The target is a PIN-family toxin from a toxin-antitoxin system of Azospirillaceae. Its binding site combines hydrophobic and charged helix surfaces with the loops beside them.

Target sequence: MKVVLDTSVLVAGLDSAVGASRQVLLKVYDGELVPLASTALFLEYEDVLNRPRFLQRSGLDHGDVRRFLAAFALICSPVVIDISWRPVARDPNDDHVFEAAMNGGANAIVTHNVRDLLPAERFGMMVVTPGKLLRRLQP

The binder is an antibody Fv, which starts as: VH: QVQLVQSGAEVKKPGASVKVSCKASGYIFDDSTIHWVRQAPGQGLEWMGNINPDYDGTNYAEKFKNRVTMTRDTSISTAYMELSRLRSDDTAVYYCARVEYGTDETYWGQGTLVTVSS VL: DIVMTQSPLSLPVTPGEPASISCRSSQNMAELLIVTFLEWYLQKPGQSPQLLIYKVSMRYSGVPDRFSGSGSGTDFTLKISRVEAEDVGVYYCFQLNKEPFTFGQGTKVEIK

Backbone model:
Amino acid sequence: MKVVLDTSVLVAGLDSAVGASRQVLLKVYDGELVPLASTALFLEYEDVLNRPRFLQRSGLDHGDVRRFLAAFALICSPVVIDISWRPVARDPNDDHVFEAAMNGGANAIVTHNVRDLLPAERFGMMVVTPGKLLRRLQP
Amino acid sequence: QVQLVQSGAEVKKPGASVKVSCKASGYIFDDSTIHWVRQAPGQGLEWMGNINPDYDGTNYAEKFKNRVTMTRDTSISTAYMELSRLRSDDTAVYYCARVEYGTDETYWGQGTLVTVSS
Amino acid sequence: DIVMTQSPLSLPVTPGEPASISCRSSQNMAELLIVTFLEWYLQKPGQSPQLLIYKVSMRYSGVPDRFSGSGSGTDFTLKISRVEAEDVGVYYCFQLNKEPFTFGQGTKVEIK
């Protein structure tokens, strides 16, 4: 199953041992989910995960984040943005999440901020929380 | 003040079932993963499983998978652990716990003694 | 399953002196994800477990600074810089990196 992980999922999944976001990340590492990422999305991952507030809360340093992103990049299926989408995302900063999903042929966008990405459903893109995704994957 | 208050001690015969409740007082129940941990007399702590609020999913340790059911009722802020086909080696104190990382929001119940004897 | 092995299992201490407890995992806990969810609990006699340390080295709120955690990979340590009488009980390490989550066997700390 191909997914685009909003940055909120990485933040929550790295910061909590028991949350749905962490379970989604574990399924990525198990190969059940194929994460799609464009350069722009991956740069956002790097920016957000290196913010002082996240590092302090998670107990990670910049080196830890670098090692995670290096490993995660090897797992990601890269997406080339051939078509610039101008969706009506509520937050224009979320356009690159939507573009990665559409250009990569994702089955779902996984986010804690479903409201901000709901316009993507007009294009047949499923927008779900990590918890709702996990329910759909259960037999 | 947030507390987890568990149901009272129980005495059961082998082959019976027990259902232990864990009631949260305070604001936090709906978003919390609830773990169940037991401790046989004189023994260490043993993780049994959890129930996750984001997807109502349960995860059970393999040892208990066929005999345990963890549920919750958010309308009364209560989690439940039911253990069936009880054996004498199921005699233990059963704890519920809410664990939240990076915050001051980790709570354990007082424990529930379940005694299984013929 | 990740097996957590504590050493020593019994640790008699003299108040005012340092103490150290080792916990070793059967798998490298950093290999799954970069965050290591390794916790230390104290269970005082007749009480529920109480969290001391989370994410290897982060002290839980209200925990005295005489408690510290360290380690990486497979080897983790809880240190008490100066043991007090109230520190007696059983100490457990606990991993939450991979389900099923698992405790160490416990280390009983008692005044000699």
């Amino acid at each position: 199953m191909k997914v685009v992980l909003d940055t909120s999922v990485l933040v929550a999944g790295l910061d909590s041992a028991v949350g749905a976001s962490r379970q989604v990340l574990l399924k990525v590492y198990d190969g059940e989910l194929v994460p799609l990422a464009s350069t722009a999305l991956f740069l956002e991952y790097e920016d957000v995960l290196n913010r002082p507030r996240f590092l302090q809360r998670s107990g990670l340093d910049h080196g830890d984040v670098r090692r995670f992103l290096a490993a995660f990049a090897l797992i990601c299926s890269p997406v080339v943005i051939d078509i610039s989408w101008r969706p009506v995302a509520r937050d224009p900063n979320d356009d690159h999440v939507f573009e990665a999903a559409m250009n990569g042929g994702a089955n779902a966008i996984v986010t804690h901020n479903v409201r901000d990405l709901l316009p993507a459903e007009r294009f047949g893109m499923m927008v779900v929380t990590p918890g709702k995704l996990l329910r759909r994957l259960q037999p | 003040q947030v507390q987890l208050v568990q149901s009272g001690a129980e005495v059961k015969k082998p082959g019976a079932s027990v259902k232990v409740s864990c009631k949260a007082s305070g604001y936090i129940f709906d978003d919390s993963t609830i773990h169940w941990v037991r401790q046989a007399p004189g023994q260490g702590l043993e993780w049994m499983g959890n129930i996750n609020p984001d997807y109502d999913g349960t995860n059970y340790a393999e040892k208990f998978k066929n005999r345990v059911t963890m549920t919750r009722d958010t309308s009364i802020s209560t989690a439940y652990m039911e253990l069936s086909r009880l054996r004498s080696d199921d005699t233990a104190v059963y704890y519920c716990a809410r664990v939240e990382y990076g915050t001051d929001e980790t709570y354990w119940g007082q424990g529930t003694l379940v005694t299984v004897s013929s | 399953d990740i097996v957590m092995t504590q050493s020593p299992l019994s640790l008699p201490v003299t108040p005012g002196e340092p103490a150290s407890i080792s916990c070793r995992s059967s798998q490298n806990m950093a290999e799954l994800l970069i965050v290591t969810f390794l916790e230390w609990y104290l269970q005082k006699p007749g009480q529920s477990p109480q969290l001391l340390i989370y994410k290897v080295s982060m002290r839980y709120s209200g925990v005295p600074d005489r408690f510290s955690g360290s380690g990486s990979g497979t080897d983790f340590t809880l240190k008490i810089s100066r043991v007090e009488a109230e520190d007696v009980g059983v100490y457990y390490c606990f991993q939450l990196n991979k389900e099923p989550f698992t405790f160490g066997q416990g280390t009983k700390v008692e005044i000699k």

Binder residues are marked VH or VL, and numbering is sequential along each chain, following no antibody scheme. Every structure and binding outcome here is computed, and none is measured.

Step 1. If we introduce VH D54L and VL I34L, should we expect the starting design to improve?

Result: No, expect a decline. VH D54 originally hydrogen-bonds to the backbone of target A20, while VL I34 rests against target D64 and F68. The mutant cannot be placed reliably. Leucine's inability to form that hydrogen bond may matter, but either mutation could be responsible. The starting design remains the current lead.

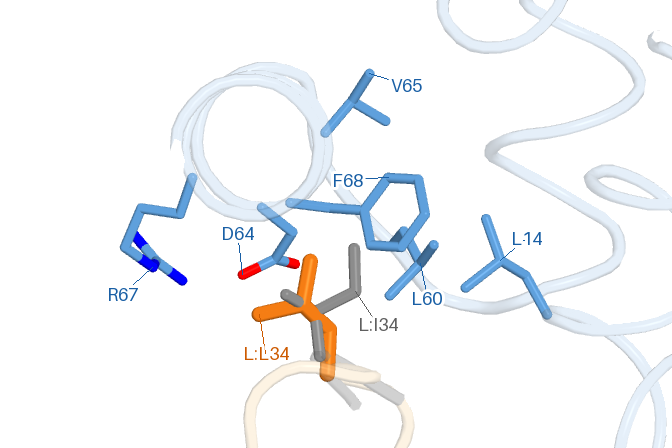
VL I34L near target L60, D64 and F68, with the old side chain gray, the new one orange and target residues blue. Throughout, dashed lines are the polar contacts of just the one model drawn; the text goes by what most predictions agree on, which may be fewer bonds.

Step 2. Is the predicted binding worse after VH Y101T than in the current lead?

Result: No, it is predicted to be better, and the mutation is kept. The tyrosine only grazes target D15 and A17, and threonine makes no lasting contact. Elsewhere, VH D56 gains a salt bridge to target R135. Removing a bulky, little-used ring may let the Fv settle more comfortably.

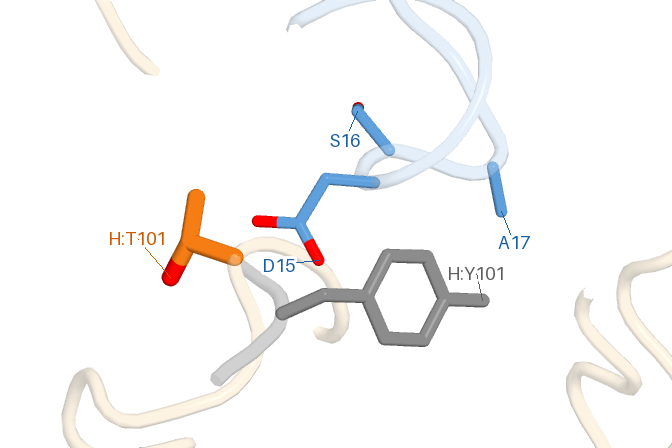
VH Y101T beside target D15, S16 and A17.

Step 3. Is VH D56L favourable or unfavourable for predicted binding?

Result: Neither; it looks neutral, so VH D56 stays. Leucine gives up the salt bridge to target R135 and finds no steady replacement. That bridge therefore seems to contribute little, as is common for exposed charge pairs, and probably does not explain the previous gain.

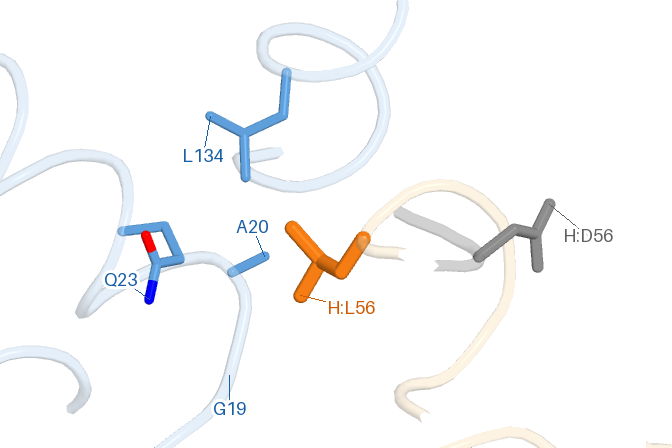
VH D56L near target A20, Q23 and L134, with the old binder laid onto the new pose.

Step 4. Should we expect an improvement from VH D54S, Y55N and D56N together?

Result: No, expect a large decline. In the current lead, VH D54 hydrogen-bonds to target A20 and R135, VH Y55 lies against target A20, Q23, G131 and L134, and VH D56 pairs with target R135. The mutant has no trustworthy pose and is dropped. Since VH D56 appears dispensable, suspicion falls on the other two mutations.

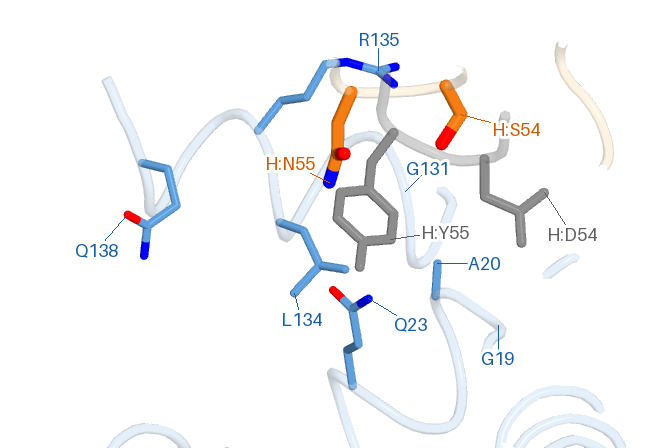
VH Y55N and D54S among target A20, Q23, G131, L134 and R135.

Step 5. Does VH D54E make a worse binder than the current lead in the model?

Result: No, modelled binding improves, and glutamate is carried forward. Both acids touch target A20 and hydrogen-bond to its backbone, while their own backbone bonds to target R135. The unchanged contacts do not explain the gain, though the longer side chain may reach its partner with less strain.

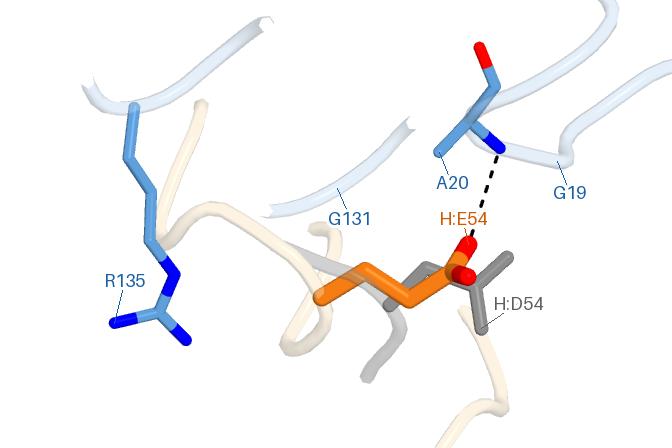
VH D54E with target G19, A20, G131 and R135.

Step 6. Are VH D31Y and VL L32H, taken together, predicted to be favourable or unfavourable?

Result: Favourable, and both join the current lead. VL L32 only brushes target Y29, whereas histidine packs against it, plausibly because two flat rings fit well together. VH position 31 has no stable contact before or after. This points toward the histidine, although the pair is not separated.

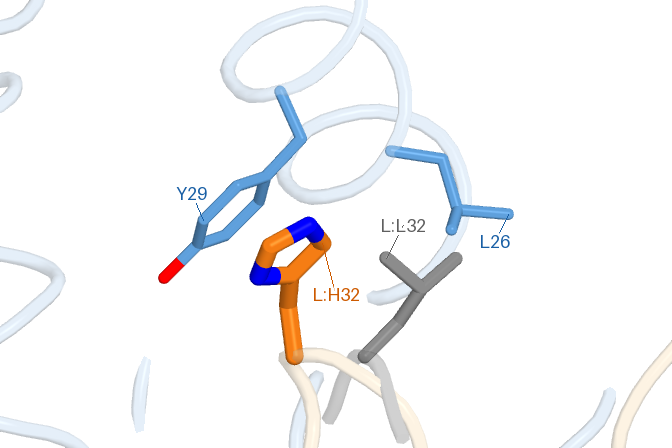
VL L32H next to target L26 and Y29.

Step 7. If we introduce VH E54Y, should we expect better binding?

Result: No, expect a steep drop, so the glutamate stays. Tyrosine lies against target G131 and K132, giving up the hydrogen bonds to target A20 and R135. Neighbouring VH Y55 also loses target G131. A large ring seems a poor substitute for an acid that can accept a hydrogen bond from the backbone.

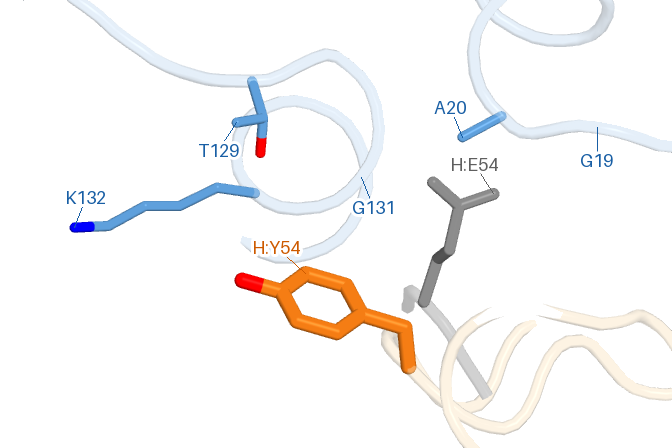
VH E54Y near target A20, G131 and K132.

Step 8. With VL L33F and K55T, is the design expected to bind worse than the current lead?

Result: Yes, far worse by prediction, and neither is kept. Phenylalanine covers the same target residues as leucine: L14, R22, L25, L26 and Y29. VL K55 forms a salt bridge with target D15, bonds to the backbone of target R57 and leans on target S58, while threonine merely skims that serine. Losing lysine's charge and reach is the likelier cause, though the larger ring may contribute.

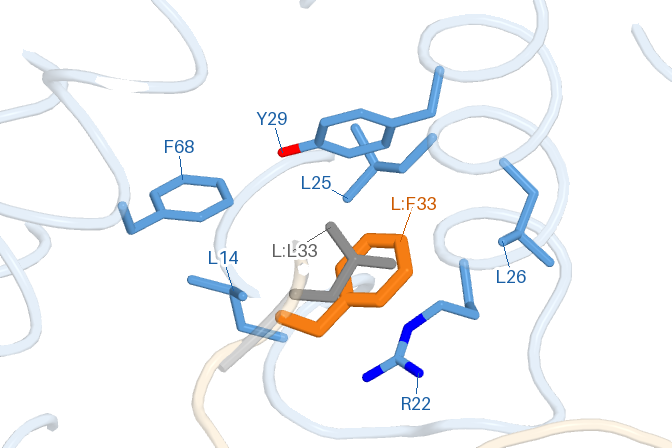
VL L33F among target L14, R22, L25, L26 and Y29.

Step 9. Is the pairing of VH N50T and VL F37W favourable or unfavourable for modelled binding?

Result: Strongly unfavourable, so the current lead stands. VH position 50 loses a faint contact with target V18. Tryptophan keeps phenylalanine's contacts with target D15, S16 and A17 but loses R22. VL L33 also loses target L14 and R22, and VL K55 its bond to target R57. New backbone hydrogen bonds from VL L96 and N97 to target R22, and a VL M58 contact with target G59, do not compensate. The bigger ring may displace its neighbours.

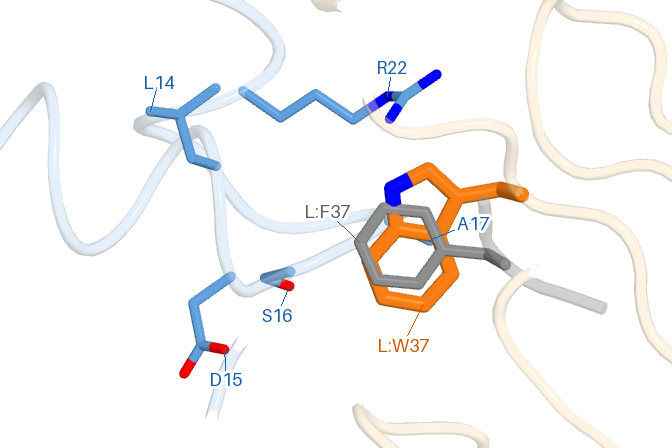
VL F37W beside target D15, S16, A17 and R22.

Step 10. Would we expect VH E54D with VL H32S to improve the binder?

Result: No, a large decline is expected, and both are discarded. Aspartate keeps the backbone bond to target R135 but here loses target A20. Serine scarcely reaches target Y29, where histidine packs, and VL L33 loses target L14. Both shorter side chains may cost something, consistent with steps 5 and 6.

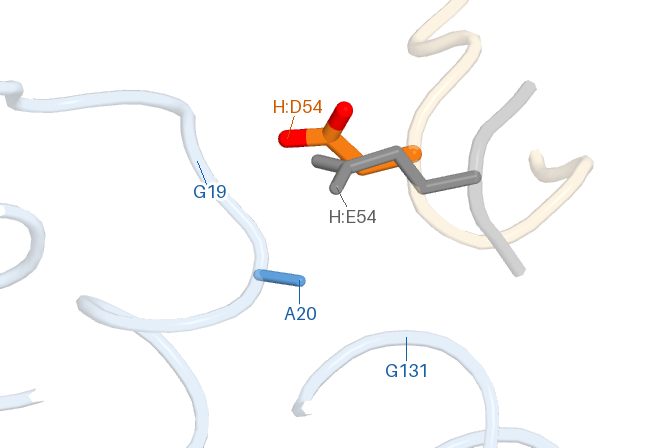
VH E54D with target G19, A20 and G131.

Step 11. Do VL M58F and K98H leave predicted binding worse than in the current lead?

Result: No, better binding is predicted, and both are adopted. Methionine rests on target R57, while phenylalanine settles on target G59, whose lack of a side chain may offer a flat surface for a ring. VL position 98 makes no persistent contact either way. The ring is the more plausible contributor, but is not tested alone.

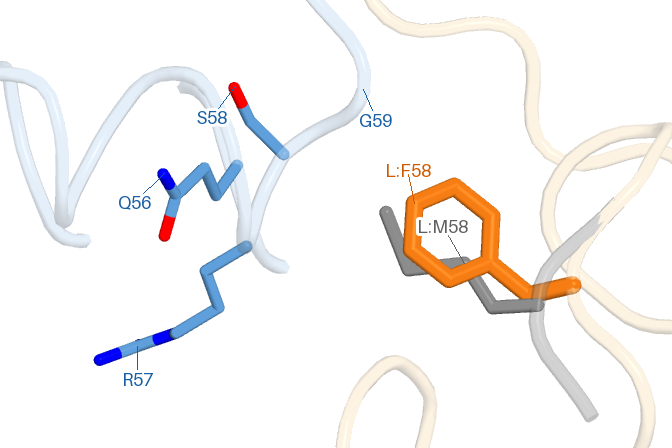
VL M58F alongside target Q56, R57, S58 and G59.

Step 12. Should VH H35Y with E54V be favourable or unfavourable for computed binding?

Result: Very unfavourable, and the current lead is unchanged. VH position 35 loses its slight touch on target V18. Valine retains the backbone bond to target R135 but loses glutamate's packing and hydrogen bond with target A20, and VH Y55 parts from target Q23. This again suggests that the acid matters, although the new tyrosine may share the blame.

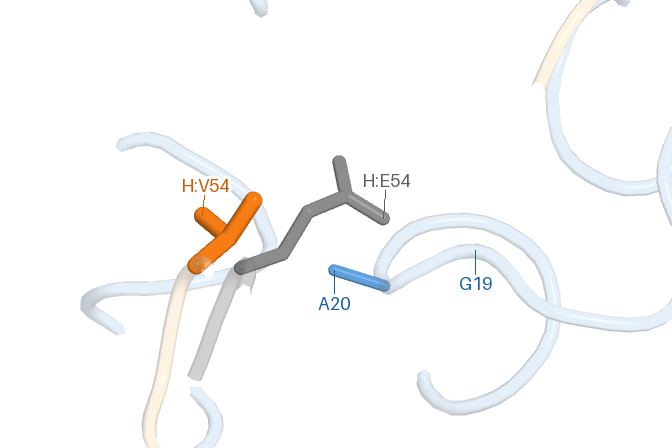
VH E54V near target G19 and A20.

Step 13. If we make VH N52Y and VL F58V, is an improvement expected?

Result: No, expect a sharp decline, so neither is retained. Tyrosine trades asparagine's hydrogen bond to the target V18 backbone for packing on target V18, G19 and Q23 and a bond to that glutamine. VH E54 shifts from target A20 to G131, and VH Y55 loses target Q23, suggesting crowding. Valine also gives up the target G59 contact, though VL K55 gains a bond to the target D15 backbone.

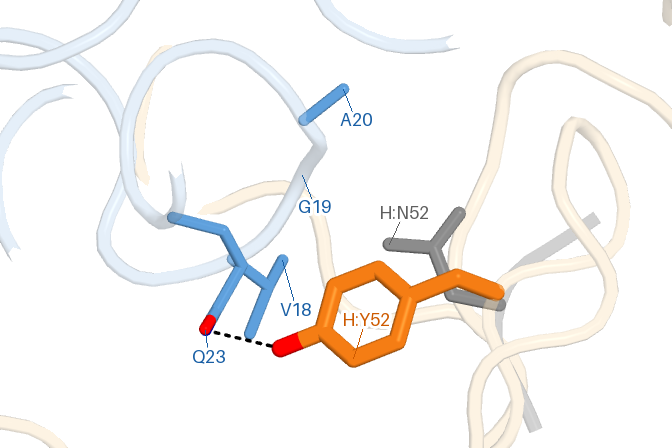
VH N52Y beside target V18, G19, A20 and Q23.

Step 14. Is the VH Y55M variant a worse predicted binder than the current lead?

Result: Yes, it is predicted to bind worse, and tyrosine stays. Methionine preserves the contacts with target A20, Q23 and L134 but misses G131. A broad, rigid ring probably spans these two helices better than a flexible chain.

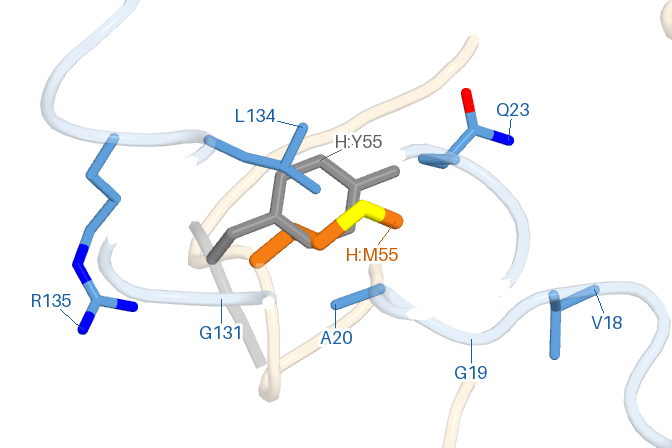
VH Y55M among target A20, Q23, G131 and L134.

Step 15. Are VH I28L, T33S and T101D jointly favourable or unfavourable in the prediction?

Result: Neither; they look neutral and are not carried forward. VH position 28 has no steady contact in either form, and serine meets target V18 just as VH T33 does. VH T101, which by now rests on target A17, gives way to an aspartate that hydrogen-bonds to target S16. These positions seem tolerant, unless opposing effects cancel.

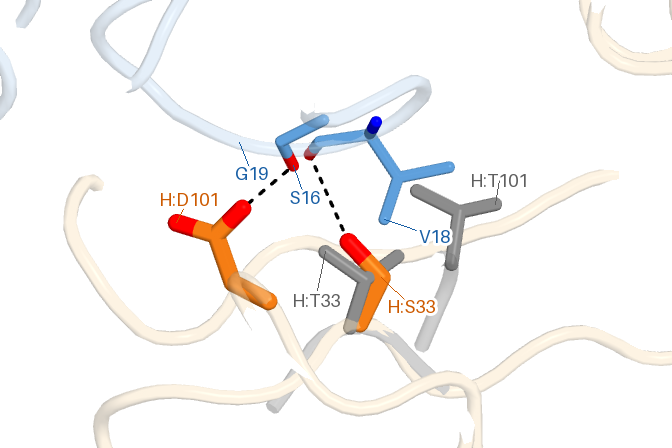
VH T101D and T33S near target S16, V18 and G19, with the old binder laid onto the new pose.

Step 16. If we introduce VH P53S, VH V99T and VL I34P, should we expect the binder to improve?

Result: Yes, improvement is expected, and all three are kept. VL P34 retains isoleucine's contacts with target L60 and F68 and exchanges target D64 for L14, a more hydrophobic setting that may suit it. VH T99 packs on target V18, which valine only grazes, and VH S53 gains a light touch on target R135. VH Y55 exchanges target Q23 for R135. The gain comes despite VH N52 losing its hydrogen bond and VH R72 approaching the like-charged target R135. No single mutation can be credited.

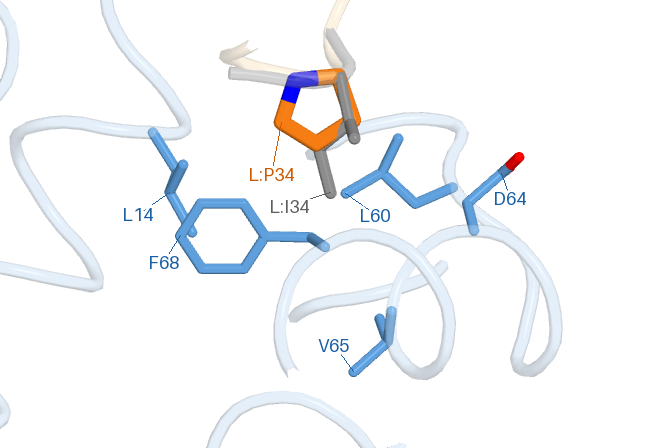
VL I34P among target L14, L60, D64 and F68.

The step 16 design is the best overall, with a confidently modelled interface and far better predicted binding than the start. It carries VH D31Y, P53S, D54E, V99T and Y101T, and VL L32H, I34P, M58F and K98H.

Final sequence: VH: QVQLVQSGAEVKKPGASVKVSCKASGYIFDYSTIHWVRQAPGQGLEWMGNINSEYDGTNYAEKFKNRVTMTRDTSISTAYMELSRLRSDDTAVYYCARTETGTDETYWGQGTLVTVSS VL: DIVMTQSPLSLPVTPGEPASISCRSSQNMAEHLPVTFLEWYLQKPGQSPQLLIYKVSFRYSGVPDRFSGSGSGTDFTLKISRVEAEDVGVYYCFQLNHEPFTFGQGTKVEIK

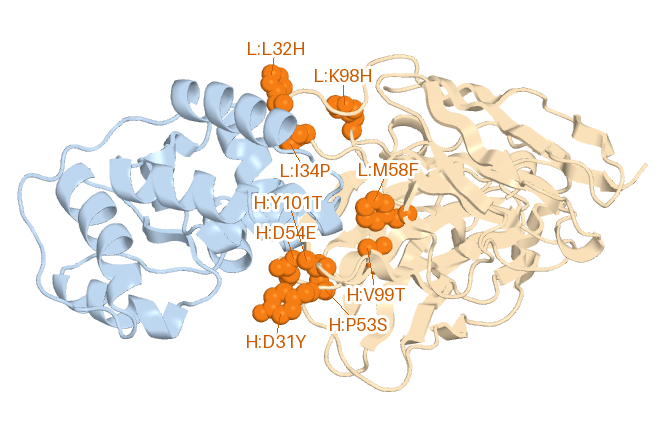
The final complex, with the target pale blue, the binder pale orange and side chains that differ from the start as orange spheres.

Against this target, the predictions favour glutamate at VH 54 to meet the backbone of target A20, tyrosine at VH 55 to span target A20, G131 and L134, and small side chains at VH 33, 99 and 101 near the target S16–V18 loop.

On VL, where the evidence comes from combined mutations, they favour compact hydrophobic residues at positions 33 to 35 against target L14, L25, L26, L60 and F68. They also favour rings at VL H32, F37 and F58, facing target Y29, D15–A17 and G59 respectively, and a long positive side chain at VL 55 for target D15.

The predictions argue against hydrophobic or aromatic replacements at VH 54 and against removing the VH 55 ring. More tentatively, they discourage enlarging VH 52 or VL 37 and shortening VL 32, 55 or 58.